User: The target is Protein U from Myxococcus xanthus.

Target sequence: ATATANLNVTANVGGACSIGSGAGGGTLNFGTYDPVVVNSALGVDLFGTGSLSVQCTLLSTAVITLGQGLYPAAGSTAAVPLRRMRNAASTDYLSYFLYMDVTRLIAWGNTSGTGLPFLGLGLPVPVQVYGTVPRGQNVPSGTYNDTVVATITF

Starting minibinder sequence: SRRALITYLIINAIKMIYNLEQTLRNIRREARIIRRRIRRRRNYRRNKRRLKIIRELITIVKDAIRELRSKLYIYYRLQ

Folding the sequences together gives this model.
Amino acid sequence: ATATANLNVTANVGGACSIGSGAGGGTLNFGTYDPVVVNSALGVDLFGTGSLSVQCTLLSTAVITLGQGLYPAAGSTAAVPLRRMRNAASTDYLSYFLYMDVTRLIAWGNTSGTGLPFLGLGLPVPVQVYGTVPRGQNVPSGTYNDTVVATITF
Amino acid sequence: SRRALITYLIINAIKMIYNLEQTLRNIRREARIIRRRIRRRRNYRRNKRRLKIIRELITIVKDAIRELRSKLYIYYRLQ
Repeated sequence: ATATANLNVTANVGGACSIGSGAGGGTLNFGTYDPVVVNSALGVDLFGTGSLSVQCTLLSTAVITLGQGLYPAAGSTAAVPLRRMRNAASTDYLSYFLYMDVTRLIAWGNTSGTGLPFLGLGLPVPVQVYGTVPRGQNVPSGTYNDTVVATITF
Repeated sequence: SRRALITYLIINAIKMIYNLEQTLRNIRREARIIRRRIRRRRNYRRNKRRLKIIRELITIVKDAIRELRSKLYIYYRLQ
């Protein structure tokens, strides 16, 4: 004769995300801005790309937002950031924009409505950040830097 | 307002579709690399398991894109 019983086994998997630097070690390097010829008012904008590494639990949803940076211009808001890089040796600024698309049409903000929606796949996914330094900015020579906080909200 | 909410839903769906399409391109590229390794008998069993997982993820992403495009169609009609 045989007797059987069921053992109920349960576990919980919570939704979780992590965000970190992608390729290039978390740097968006625009390269050289030439305010005299190439990136003058009659020239062209300067483009750059950066990368984030994002991982969320499979099928979970999240929103990725980008902060205003360390040196926002007057009138900058979380929804419509007016980002600037600052000269390492002075109080001079170089304005720039961050976008979520390669055609640079959708600005990347710091609110749920201006961030990038993300679907988790359970593995790290590269997410590109597209940048523009507008032409025609009359700025002194030097190295210009900023830091933007990337936040994932789930 | 109702129009503002529908506009918000449209914009969010477009953003999500764009991100998912980029992800799909990336994981399809990874699948091609893994298939090449399998053909060359490099880490065969490990790469077969990885390929199965990636194929399942491709299906999930494709289905998510399809669902979002269907929602976009509805949102446009509600405007």

Advisor: All structures and binding changes discussed here are computed predictions, not laboratory measurements.

User: The first step is Met16Val, in the binder's first helix. What happens?

Advisor: Met16Val is predicted to impair binding. Neither the starting design nor the variant can be placed reliably on the target, so there are no contacts to explain the result. Valine is shorter than methionine and generally less comfortable in a helix, and either difference could matter. The starting design remains the template, the best design so far, on which the next edit is made.

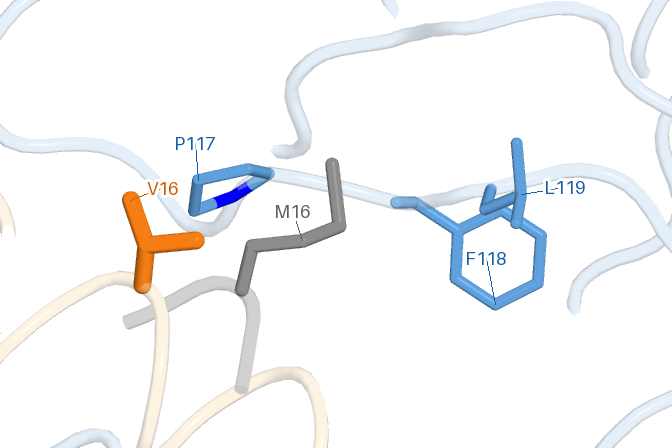
Met16Val is shown with the old side chain in gray, the new one in orange, and target residues Pro117, Phe118 and Leu119 in blue. In every panel, a dashed line is a polar contact in that particular model; the text goes by what most predictions agree on, which may be fewer bonds.

User: What about Ile27Leu, farther along that helix?

Advisor: Ile27Leu ranks higher and becomes the template. With isoleucine the binder has no dependable placement, whereas with leucine it settles into one, and the new side chain just grazes the target's Leu121. So light a contact hardly explains the gain. The edit keeps the side chain's size and hydrophobicity and moves only its branch point, so a subtle effect of shape is possible.

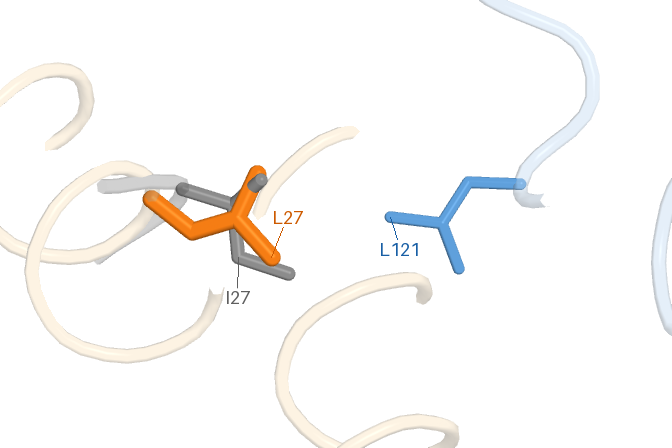
Ile27Leu is shown with target residue Leu121.

User: How does Lys15Tyr, also in the first helix, fare?

Advisor: The Lys15Tyr variant is expected to be a much weaker binder. In the template, Lys15 lies against the target's Met100, Ile106 and Pro117 and hydrogen bonds to the backbone of Gly113 and Gly115. With tyrosine, the binder's position becomes uncertain. This template may depend on lysine's pairing of a flexible hydrocarbon stem with an amino tip that can reach backbone carbonyls. Lys15 stays.

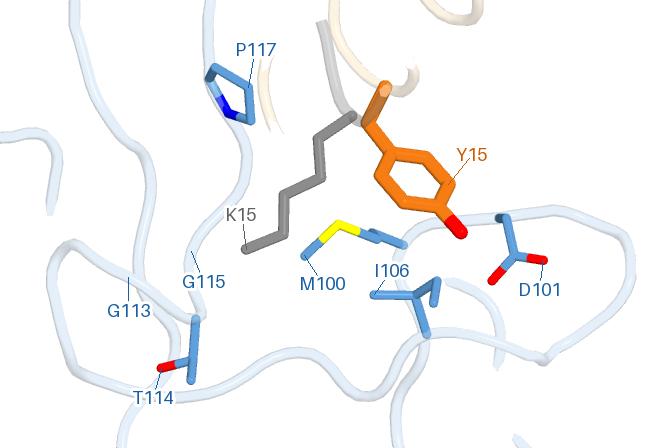
Lys15Tyr is shown among target residues including Met100, Ile106, Gly113, Gly115 and Pro117.

User: And Thr23Trp, two turns along the same helix?

Advisor: The calculation strongly disfavors Thr23Trp. The binder's Thr23 only brushes the target's Leu121 and Val125, and with tryptophan there the complex has no reliable arrangement. A light contact need not mean spare room, and the large indole ring probably does not fit. The template is unchanged.

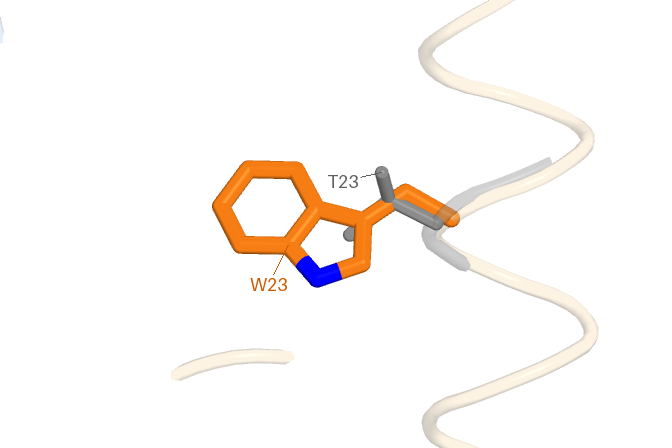
Thr23Trp is shown with the old binder laid onto the new pose and no target residue near enough to draw.

User: The next step is Asn26Phe, still in the first helix. What does it do?

Advisor: Asn26Phe is predicted to improve binding greatly. Asparagine makes only glancing contact with the target's Pro126, while phenylalanine rests firmly against it. The binder's Thr23 also gains a steady contact with the target's Val125. Aromatic rings pair well with proline rings, and this stretch of target strand is nonpolar, which plausibly makes it a better match for phenylalanine than for a polar amide. The template now carries Ile27Leu/Asn26Phe.

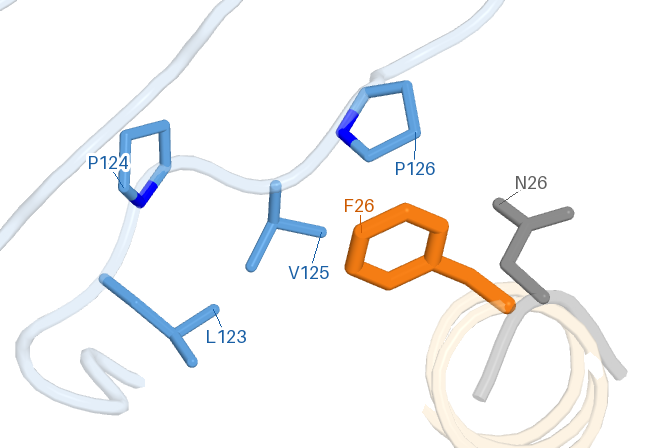
Asn26Phe is shown beside target residues Leu123, Pro124, Val125 and Pro126.

User: What does Ile53Arg do in the binder's second helix?

Advisor: Ile53Arg leaves predicted binding about the same. Neither side chain keeps up a contact with the target, which is probably why a switch from hydrophobic to charged matters so little. The edit is not carried forward.

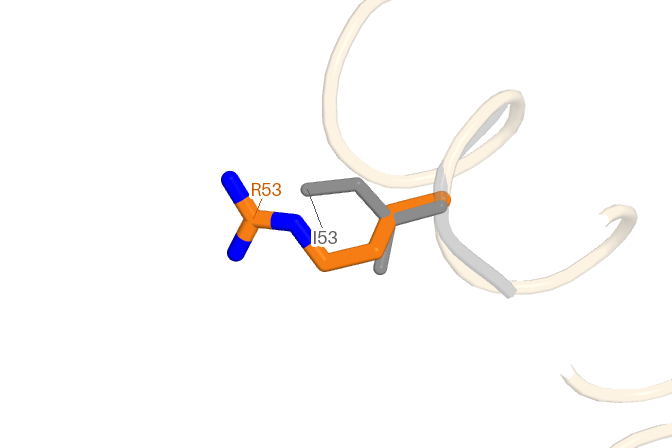
Ile53Arg is shown with no target residue close enough to draw.

User: Back in the first helix, how does Lys15Ser compare?

Advisor: Lys15Ser ranks lower. Serine still meets the target's Pro117, but it lacks lysine's contact with Met100 and its hydrogen bonds to the backbone of Gly113 and Gly115. Elsewhere, the binder's Tyr8 picks up the target's Gly113, its Tyr18 picks up Met100, and its Met16 trades Phe118 for Leu119. Serine seems too short to fill the site, and those adjustments apparently do not compensate. The template keeps lysine.

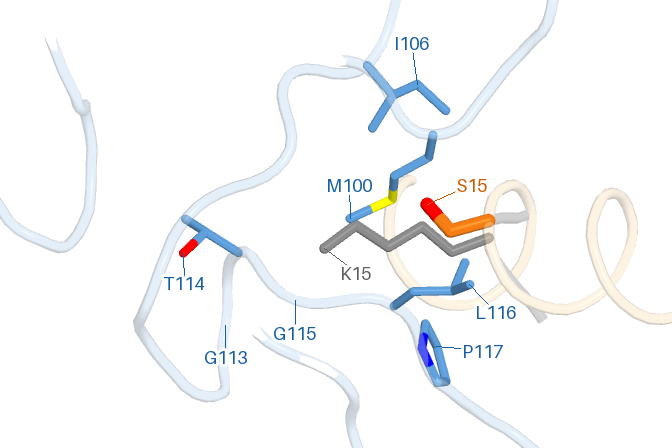
Lys15Ser is shown among target residues including Met100, Gly113, Gly115 and Pro117.

User: What if Lys15Tyr is made on the current template, with Phe26 present?

Advisor: This time Lys15Tyr ranks about level with the template. Tyrosine gives up the hydrogen bonds to the target's Gly113 and Gly115, but it keeps Met100 and Pro117 and reaches Ile106. The binder's Tyr8 and Met16 gain contacts with the target's Gly113 and Leu119, respectively, and its Asn19 forms a hydrogen bond to the backbone of the target's Pro117. Phe26 may anchor the complex well enough to tolerate a swap that was costly before, with tyrosine covering surface that serine cannot. Lys15 is retained.

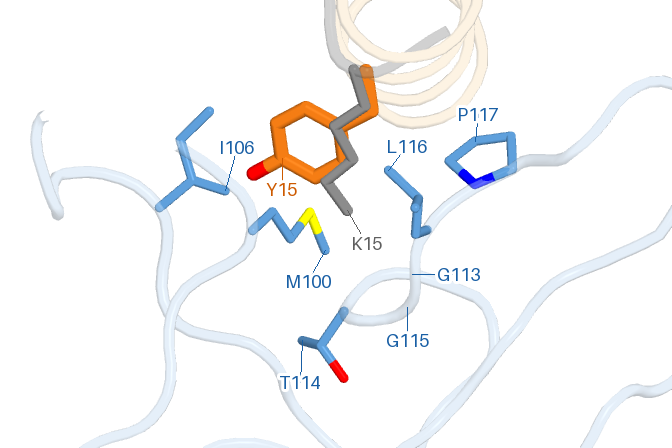
Lys15Tyr is shown with target residues including Met100, Ile106, Leu116 and Pro117.

User: What about Met16Arg, next door?

Advisor: Met16Arg is predicted to impair binding severely. Methionine sits against the target's Pro117 and Phe118, and with arginine the binder no longer has a trustworthy placement. A charged group beside that nonpolar patch may be more than this template can accommodate. Met16 stays.

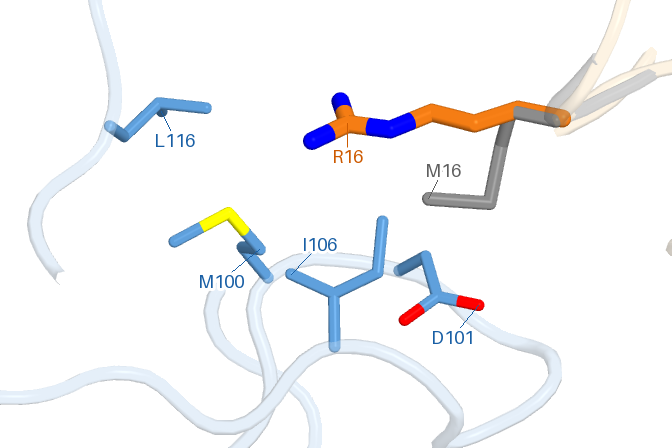
Met16Arg is shown with the old binder laid onto the new pose, alongside target residues Met100, Asp101, Ile106 and Leu116.

User: How does Leu57Tyr, in the second helix, turn out?

Advisor: Leu57Tyr ranks far lower. Leucine nestles against Leu121 and Leu123 in a target loop, while tyrosine keeps Leu123 but exchanges Leu121 for the target's Leu58. The binder's Tyr18 also gains a hydrogen bond to the target's Tyr130, a reminder that a new bond does not guarantee a better result. The rigid ring probably fits this loop poorly, and the edit is dropped.

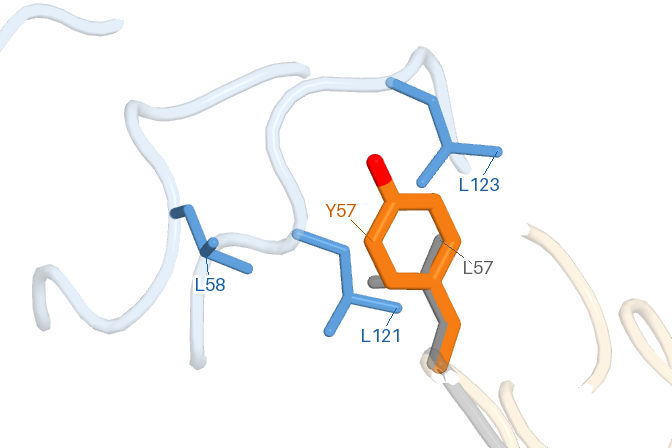
Leu57Tyr is shown with target residues Leu58, Leu121 and Leu123.

User: And Leu57Lys at the same position?

Advisor: With Leu57Lys, expected binding is essentially unchanged. Lysine preserves the contacts with the target's Leu121 and Leu123 and adds a hydrogen bond to the Leu121 backbone, while the binder's Met16 gains the target's Leu119. Its flexible stem can apparently stand in for leucine. Together with the tyrosine result, this suggests that staying against Leu121 matters more than being uncharged. The template keeps Leu57.

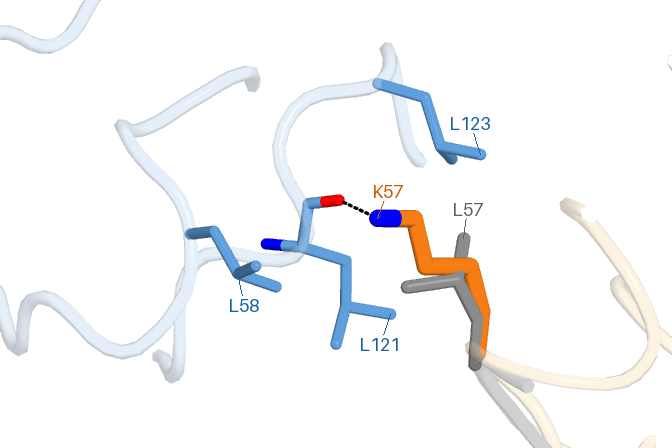
Leu57Lys is shown with target residues Leu58, Leu121 and Leu123.

User: What happens with Phe26Arg in the first helix?

Advisor: Phe26Arg is heavily disfavored by the calculation. The ring that lay against the target's Pro126 is gone, and the binder's placement becomes unreliable. Since both asparagine and arginine rank well below phenylalanine here, the site seems to call for a nonpolar face, and length alone is no substitute. Phe26 stays.

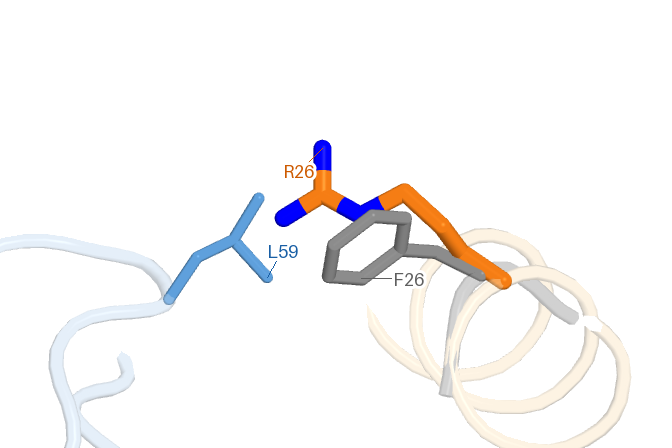
Phe26Arg is shown with the old binder laid onto the new pose, near target residue Leu59.

User: What about Leu68Asn, in the second helix?

Advisor: The Leu68Asn variant is expected to be a stronger binder. Neither leucine nor asparagine has a lasting contact with the target, so the contacts do not explain the gain. An indirect effect on how the binder's helices sit is conceivable, but that is a guess. The template becomes Ile27Leu/Asn26Phe/Leu68Asn.

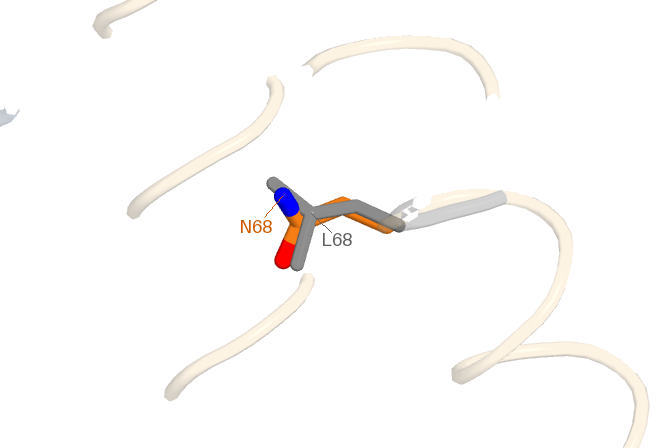
Leu68Asn is shown with no target residue close enough to draw.

User: How does Leu27Val, in the first helix, compare with that template?

Advisor: Leu27Val makes little difference to the ranking. Valine skims the target's Leu121 just as leucine does. The binder's Asn19 gains a hydrogen bond to the backbone of the target's Pro117, while its Thr23 loses hold of the target's Val125. Because valine branches at the same point as isoleucine, branching alone is unlikely to explain the earlier gain from Ile27Leu. Leu27 is kept.

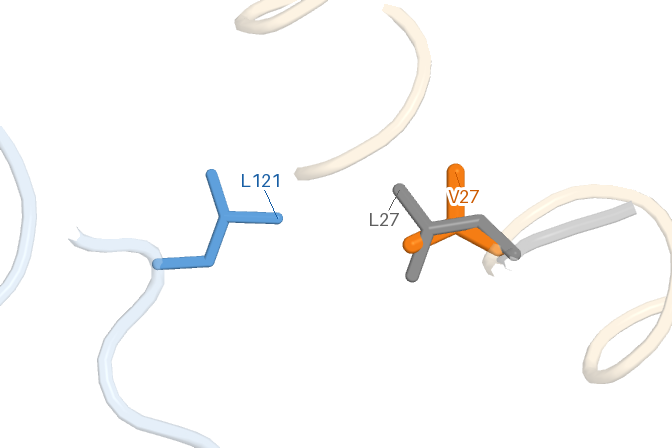
Leu27Val is shown with target residue Leu121.

User: And Met16Arg again, now with Asn68 present?

Advisor: Here Met16Arg is predicted to leave binding about where it is. Arginine keeps methionine's contact with the target's Pro117 but loses Phe118. The template on which it ranked far lower differs only by Leu68Asn, so that edit appears to make the modelled complex more tolerant, though the contacts do not show how. The template retains Met16.

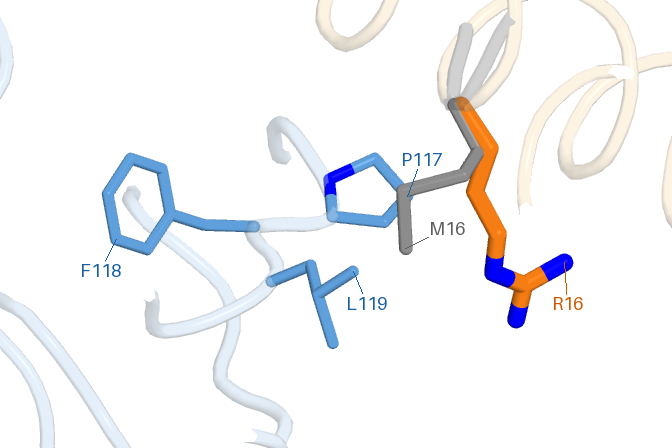
Met16Arg is shown with target residues Pro117, Phe118 and Leu119.

User: Which design ranks best overall?

Advisor: The Asn26Phe/Ile27Leu/Leu68Asn design does, and it is expected to be a far stronger binder than the start, with a confidently predicted interface.

Final sequence: SRRALITYLIINAIKMIYNLEQTLRFLRREARIIRRRIRRRRNYRRNKRRLKIIRELITIVKDAIRENRSKLYIYYRLQ

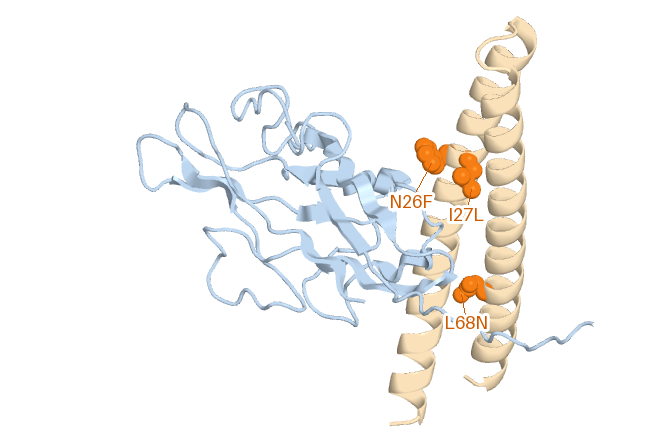
The whole final complex is shown with the target in pale blue, the binder in pale orange, and the side chains that differ from the start as orange spheres.

User: What does this target want from a binder?

Advisor: The predictions favor a helix laid along the target's largely nonpolar stretch from Leu116 to Pro126. The clearest preference is at binder position 26, for phenylalanine against the target's Val125 and Pro126. At position 15 they favor a side chain long enough to span the target's Met100 and Pro117, with lysine also bonding to the backbone of Gly113 and Gly115. Methionine at 16 suits the target's Pro117 and Phe118, and compact threonine at 23 suits Val125. From the second helix, leucine or lysine at 57 covers the target's Leu121 and Leu123.

The binder's Tyr8, Tyr18, Asn19, Leu20 and Val61 complete the modelled interface, although no step tests them. Leucine or valine serves at 27, and asparagine is favored over leucine at 68, despite little or no target contact at those positions.

The predictions argue against asparagine or arginine at 26, tryptophan at 23, tyrosine at 57, serine at 15 and valine at 16. Tyrosine at 15 and arginine at 16 are tolerated only on higher-ranking templates, and even there they bring no predicted gain.